# Mutating a minibinder against a DUF2513 protein

The target is a DUF2513 domain-containing protein from Hyphomicrobiales.

Target sequence: MKRDMDLVRKILIAIENSVDDEPGTIDLPHDDYNDVTVFQHVRLMHEGNLIHAVEGRGFDKSAPWYPHSLTWHGHDFLDAVRDDAIWARVRMREKESGYTLPLEGLYQLAIFELNNKLGLIGG

Starting binder: DEEREIQRFARKIGYFYFRYVETGEPPRRLKRFSESQKRFLRYFFRFLEGHSIDEEEKALEYLRSKLDLSDPEERIQFRALELFLERRRENQ

Backbone model:
């Protein structure tokens, strides 16, 4: 399964907006994505230390994964990419580069765009 | 729309069932849930105190007897239970 960084961002936002810590009560974007895809992204994000999550019991191939909270690293990433305009520019610059950037690359590009928007670096 | 609400609640039933299997306790933190949804969950877990979830026909009969299916919200809950049971059956 290819990682969808737009889905990753949506999951981070959904977790941050939750008013409860109870896993499984967070409304994930199942309406826009296949359930297996959503659960596998939660698993990958947990493995990548962006979120805390638990695997649901199952005897099947599509065990559900229930996010709980963001890690400190997950918060830092989301803070850089939360803004729609910044994210759009990050994805545009990635596309224009011809490369698929790893998570750290997307983070650094988002930080650059954020700092530029805030006037913290000279254009 | 009603189909999206059925899907959402079916996933929540699945999660709370998983927690019940793991802990033996019904859910406690339900402040985001309507009074109707809380009532449904109380009946659902009352059934599980005396029965297996594999007794699908008995579960449906029990919940049908406790819900008012002319109420759109309770109809969504009942249909969500049906969907949860169907998915569970298909994934075993």
């Amino acid at each position: 399964m290819k990682r969808d960084m737009d889905l990753v961002r949506k999951i981070l936002i959904a977790i941050e907006n939750s008013v409860d810590d109870e896993p499984g009560t967070i409304d994930l974007p199942h309406d826009d994505y296949n359930d297996v895809t959503v659960f596998q992204h939660v698993r990958l994000m947990h493995e990548g230390n962006l979120i805390h999550a638990v695997e649901g019991r199952g005897f099947d191939k599509s065990a559900p994964w229930y996010p709980h909270s963001l890690t400190w690293h997950g918060h830092d990433f989301l803070d850089a990419v939360r803004d729609d305009a910044i994210w759009a520019r990050v994805r545009m610059r990635e596309k224009e580069s011809g490369y698929t950037l790893p998570l750290e690359g997307l983070y650094q590009l988002a930080i650059f765009e954020l700092n530029n928007k805030l006037g913290l670096i000279g254009g | 729309d009603e189909e999206r609400e059925i899907q959402r609640f079916a996933r929540k039933i699945g999660y709370f069932y998983f927690r019940y299997v793991e802990t033996g306790e019904p859910p406690r933190r339900l402040k985001r849930f309507s009074e109707s949804q809380k009532r449904f969950l109380r009946y659902f877990f009352r059934f599980l105190e005396g029965h297996s979830i594999d007794e699908e026909e008995k579960a449906l009969e029990y919940l049908r007897s406790k819900l008012d299916l002319s109420d759109p919200e309770e109809r969504i809950q009942f249909r969500a239970l049906e969907l949860f049971l169907e998915r569970r059956r298909e994934n075993q």

Every structure and binding effect described here is computed rather than measured.

## Design 1: E22D and R87W

Carrying E22D and R87W, the binder is predicted to bind about as well as the parent sequence. Its shorter D22 forms a salt bridge with target R57, which the glutamate only grazed, and W87 leaves the edge of target D35 for F59. Binder F18 meanwhile trades target G56 and Y66 for G58 and F59. Neither mutation is kept.

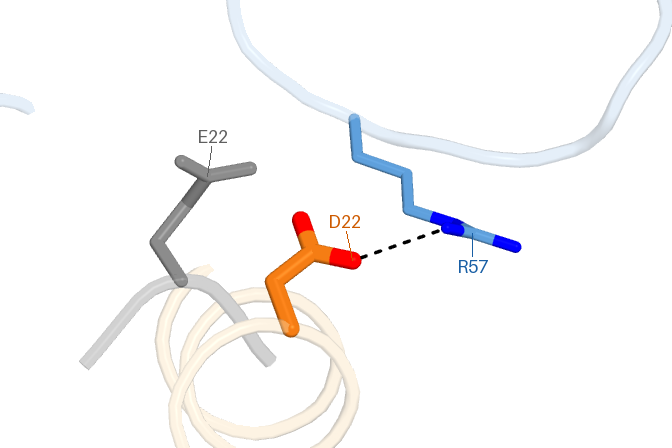
E22D beside target R57, with the old side chain gray, the new one orange and the target blue. Here and below, any dashes link polar atoms that lie close in one sampled model; the description keeps to bonds found in a majority of the models.

## Design 2: Q7R and R32N

The short version for Q7R and R32N: better predicted binding. On helix 1, Q7 had no lasting partner, whereas R7 pairs with target D31. Binder R4 joins it, and R8 moves to target D27. Loop residue 32 exchanges target V19 and T25 for D20 and a hydrogen bond to S18. Added positive charge plausibly suits the acidic D31, though either mutation could be responsible. Both enter the parent sequence.

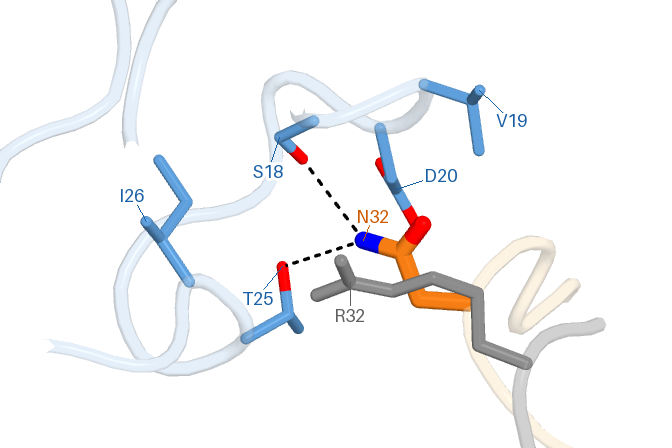
R32N with target S18, V19, D20 and T25.

## Design 3: R4K and F18M

With R4K and F18M, predicted target engagement falls below that of the parent sequence. Binder K4 still touches target D31 but loses the salt bridge, while M18 leaves the phenylalanine's place on target R57, G58 and F59 for G56 and Y66. Either change could be costly, and both are dropped.

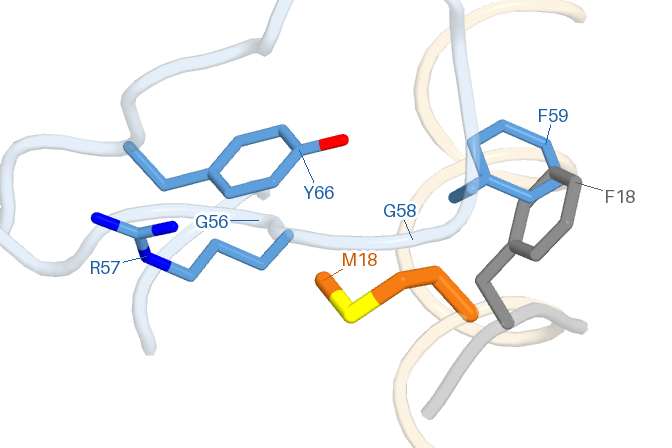
F18M with target G56 through F59 and Y66.

## Design 4: F18M and K31R

Judged against the parent sequence, F18M and K31R diminish predicted binding. The binder loses an aromatic ring against target R57 through F59, and its lysine beside target D20 becomes a bulkier arginine. The complex cannot be modelled reliably, so the cause stays open and the parent stands.

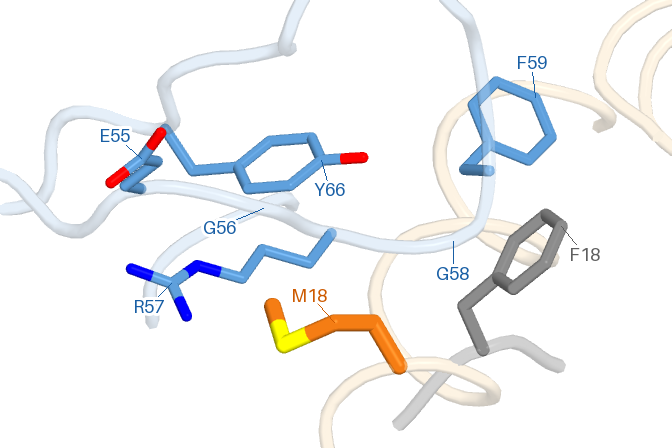
F18M with target E55 through F59 and Y66.

## Design 5: R11F and E90Y

The R11F and E90Y variant is expected to bind far less tightly than the parent sequence. Binder R11 lay against target H30 and formed a salt bridge with D35, which phenylalanine cannot do. Since binder E90 had no stable contact, R11F is the likelier cause, although the new arrangement is uncertain. Both are discarded.

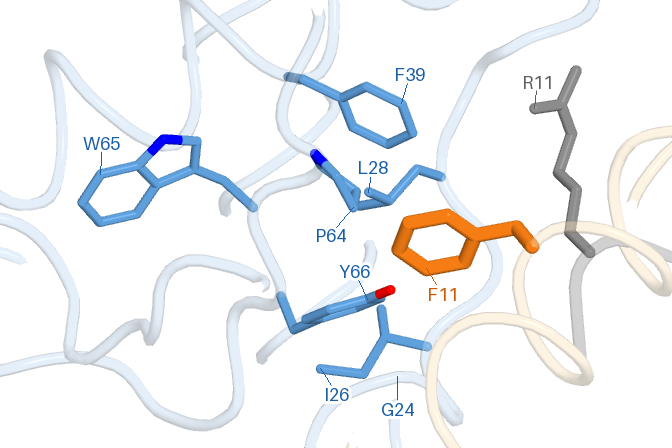
R11F with target I26, L28, F39 and Y66.

## Design 6: P27L and K31R

Carrying P27L and K31R, the binder forms a weaker predicted interaction than the parent sequence, which stays. Binder K31 touched target D20, while P27 had no steady partner. Proline restricts the backbone, so replacing it might loosen the loop, but no dependable structure supports that idea.

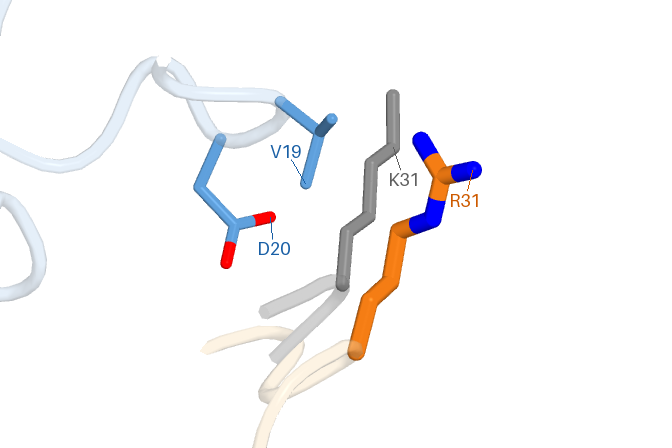
K31R beside target V19 and D20.

## Design 7: R7K and F18M

In brief, R7K and F18M are predicted to worsen binding. Binder K7 keeps its charge yet loses target D31, perhaps because lysine lacks arginine's reach and broad hydrogen-bonding group. Binder R8 swings from target D27 to D31, and M18 again settles on target G56 and Y66. Neither mutation is retained.

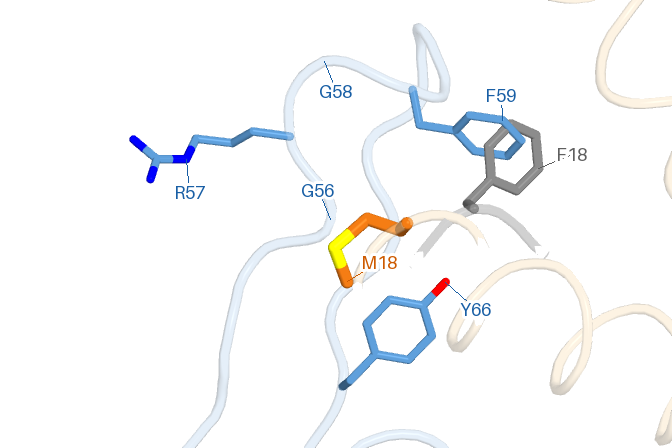
F18M near target G56 through F59 and Y66.

## Design 8: R29Q and F33V

R29Q and F33V reduce modelled engagement relative to the parent sequence. Binder R29 brushed target D20 and F33 rested on T25, but neither replacement holds a contact. The binder shifts, separating its K12 from target D27 and its F16 from T25. The large F33 ring may therefore help seat helix 1. The parent is unchanged.

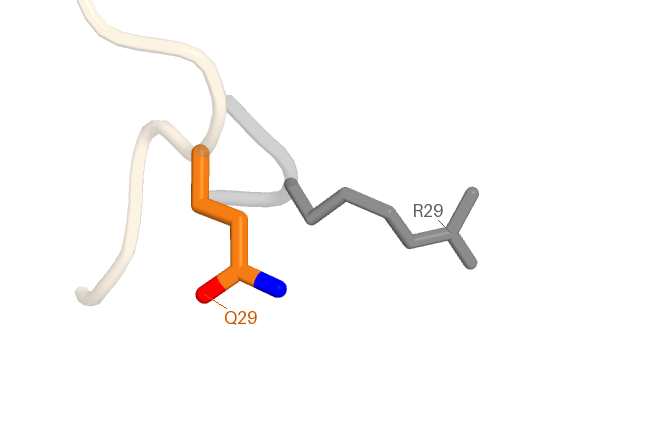
R29Q, with the old binder overlaid on the new pose and no target residue near enough to draw.

## Design 9: F18V and K31H

Compared with the parent sequence, F18V and K31H greatly diminish predicted binding. Valine is short, favors helices poorly and may not span target R57 through F59. Histidine, mostly neutral, offers target D20 less attraction than lysine. These remain inferences, since the binder's placement is unresolved. Both mutations are dropped.

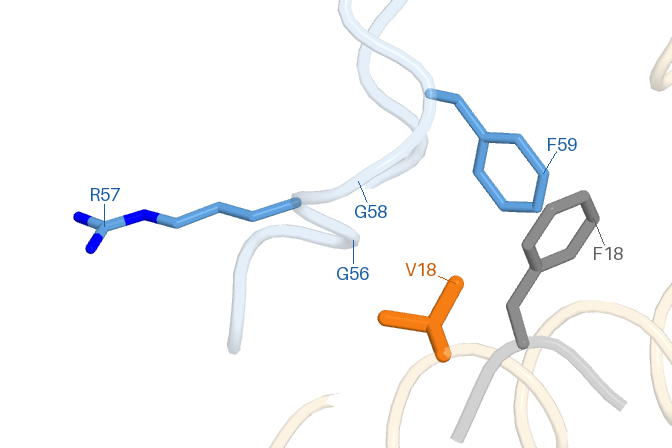
F18V with target G56 through F59.

## Design 10: R29D and F33L

The R29D and F33L variant is predicted to bind less tightly than the parent sequence and is set aside. An aspartate near target D20 could be repelled, and leucine offers target T25 less surface than phenylalanine. This echoes design 8, though here the new contacts cannot be trusted.

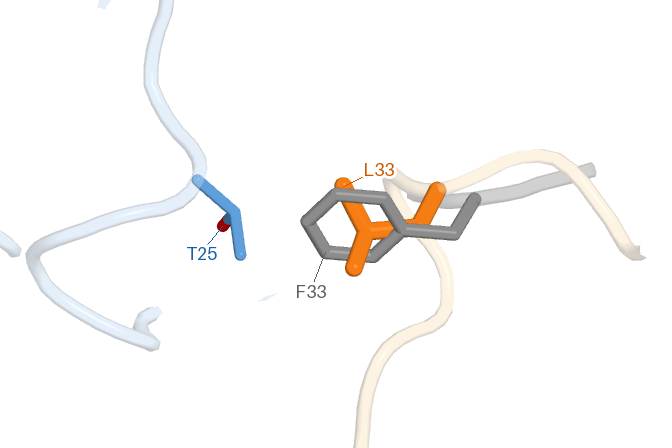
F33L beside target T25.

## Design 11: R4H and R29Y

Carrying R4H and R29Y, the binder is expected to interact more weakly than the parent sequence. It gives up the arginine paired with target D31 and another near D20, plausibly reducing attraction to this acidic loop. No clear binding geometry emerges, and both arginines stay.

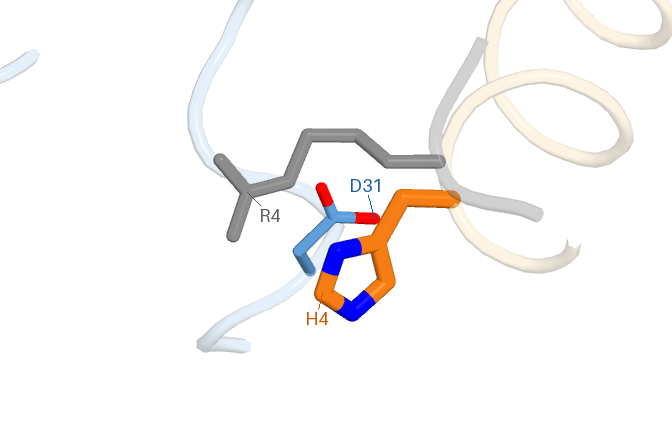
R4H beside target D31.

## Design 12: R7M and R8G

The short version for R7M and R8G: worse predicted binding. Methionine cannot replace the salt bridge to target D31, while glycine removes the side chain lying on target D27 and may destabilize helix 1. The model is too uncertain to separate these effects. Neither mutation carries forward.

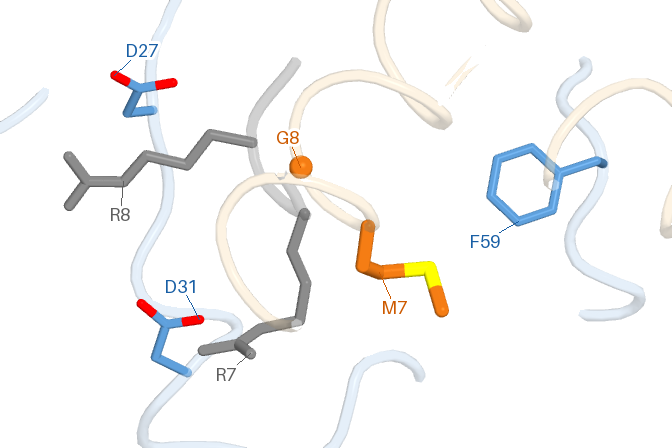
R7M and R8G with target D27, D31 and F59.

## Design 13: Y15F and N32L

With Y15F and N32L, predicted engagement drops far below that of the parent sequence. Binder Y15 nestled against target P23, G24 and Y66, hydrogen bonding to target E22 and the P23 backbone. Phenylalanine lacks the necessary hydroxyl, and leucine cannot reproduce an asparagine side chain's bond to target S18. Lost polar contacts are a reasonable explanation, though no reliable complex confirms it. Both are rejected.

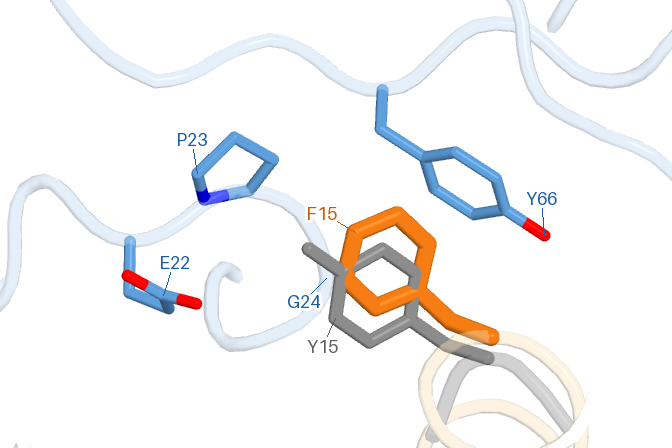
Y15F with target E22, P23, G24 and Y66.

## Design 14: R88Y and N91S

Judged against the parent sequence, R88Y and N91S improve predicted binding. Both helix 4 positions touch target F59 before and after, and binder K12 gains contact with target T25. Tyrosine may give F59 a better aromatic partner, with the small serine leaving room, but their contributions are not isolated. Both join the parent sequence.

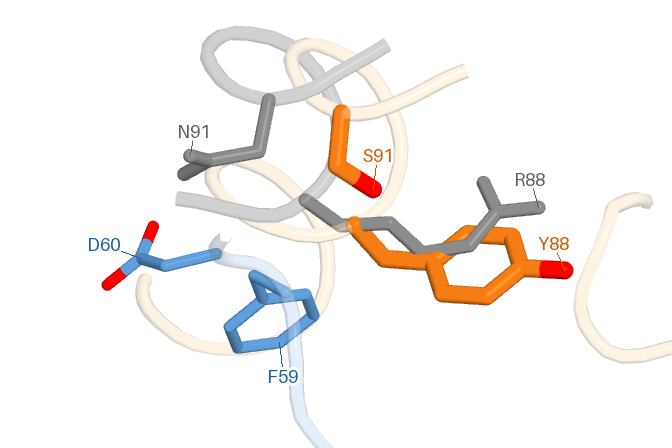
R88Y and N91S with target F59 and D60.

## Design 15: R4K and L30M

The R4K and L30M variant is expected to bind less tightly than the updated parent sequence. As in design 3, binder K4 loses the salt bridge to target D31, and R8 leaves target D27 to take it up. Binder M30 only skims target D20, and Y15 loses its hydrogen bond to target E22. The repetition suggests position 4 prefers arginine. Neither mutation is kept.

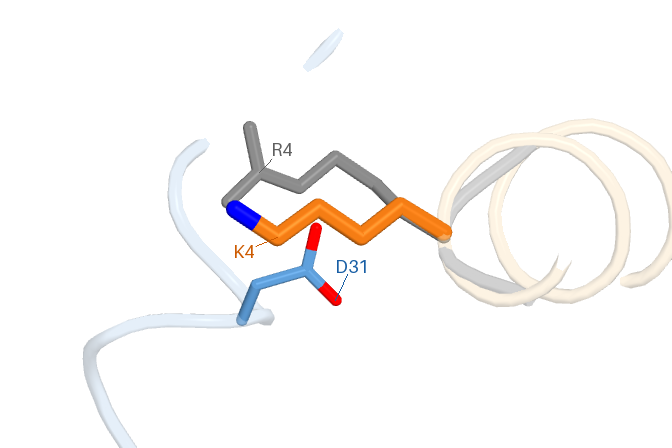
R4K beside target D31.

## Design 16: R4Y and R8Y

Carrying R4Y and R8Y, the binder forms a far weaker predicted interaction than the parent sequence. Its Y4 hydrogen bonds to target D35 and the backbone of H30, Y33 and N34, and its Y8 to the backbone of target L28. However, the binder shifts, and neither position 4 nor R7 still pairs with target D31. The new bonds apparently cannot compensate, and the parent stands.

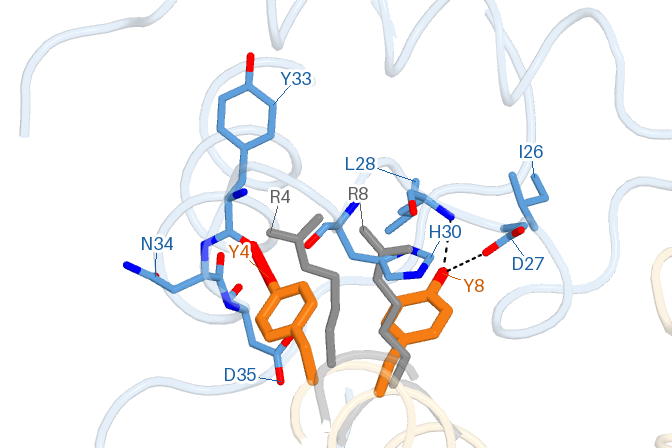
R4Y and R8Y with target D27, L28, H30 and Y33 through D35, the old binder overlaid on the new pose.

## Design 17: F18M and E57R

In brief, F18M and E57R give far better predicted binding. This time binder M18 stays on target R57, G58 and F59, and S91 shifts its packing from target F59 to D60. The binder's own R57, on helix 3, makes no lasting contact, so the contacts do not explain so large a gain. Charge reversal might attract the acidic target from a distance. F18M accompanied poorer results earlier and cannot be credited alone. Both mutations are kept.

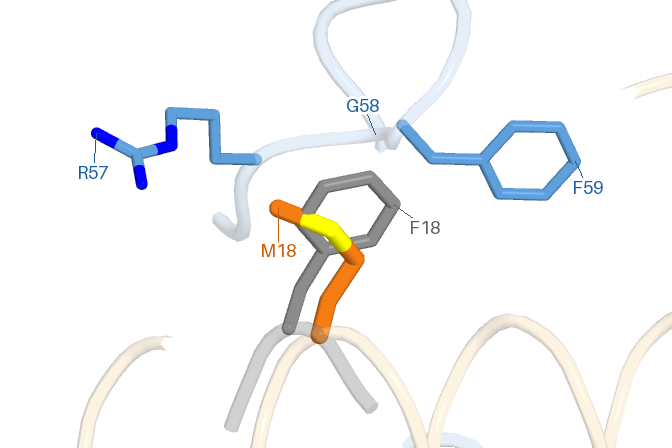
F18M with target R57, G58 and F59.

## Design 18: R87Y and S91A

R87Y and S91A sharply reduce predicted engagement relative to the parent sequence. Binder R87 leaned on target F59, while S91 hydrogen bonded to that residue's backbone and touched target D60. Alanine has no hydroxyl, and tyrosine may fit poorly, but the variant's position is too uncertain to tell. Both are dropped.

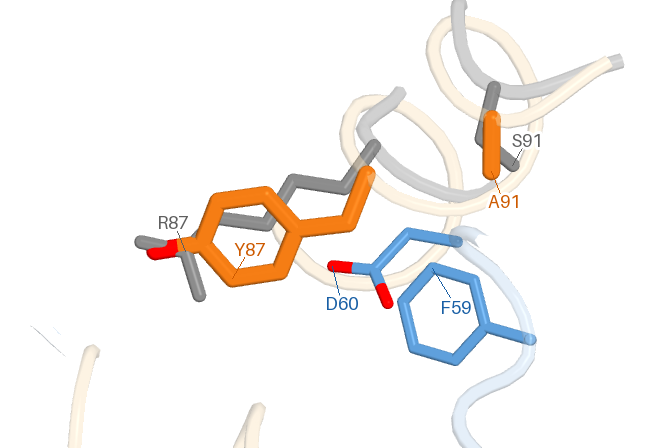
R87Y and S91A with target F59 and D60, the variant overlaid on the earlier design's pose.

## What this target wants from a binder

Design 17 is the best overall, with far better predicted binding than the start and a confidently modelled interface. It carries Q7R, F18M, R32N, E57R, R88Y and N91S.

Final binder: DEEREIRRFARKIGYFYMRYVETGEPPRRLKNFSESQKRFLRYFFRFLEGHSIDEERKALEYLRSKLDLSDPEERIQFRALELFLERYRESQ

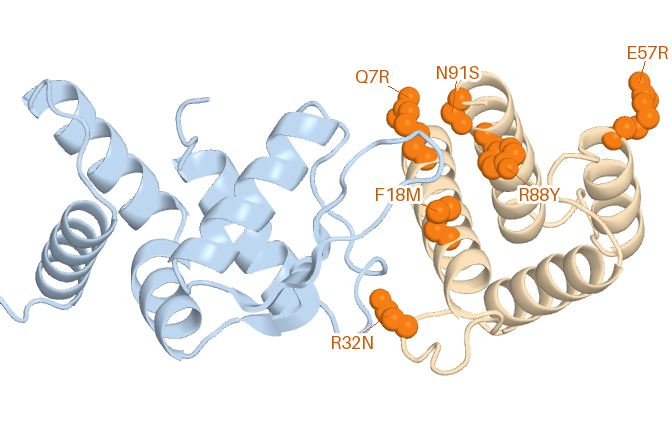
The final complex, with the target pale blue, the binder pale orange and side chains changed from the start as orange spheres.

The predictions favor a positively charged helix 1 along the target's acidic surface. Binder R4 and R7 pair with target D31, R11 with D35, K12 with D27, and R19 with E22. Binder Y15 supplies a ring and a hydroxyl for target E22 through G24, while binder F16 and F33 cover target T25.

Target F59 is the other focus, met by binder F84, R87, Y88 and a small, hydrogen-bonding S91. Binder position 18 accepts phenylalanine or, in the final context, methionine lying along target R57 through F59. Asparagine at binder position 32 and arginine at 57 also accompany predicted gains.

Because mutations came in pairs, individual preferences remain inferences. Still, the predictions argue against neutralizing helix 1's interface arginines, using lysine at 4 or 7, removing the hydroxyls at 15 or 91, replacing K31, shrinking F33, or placing valine at 18.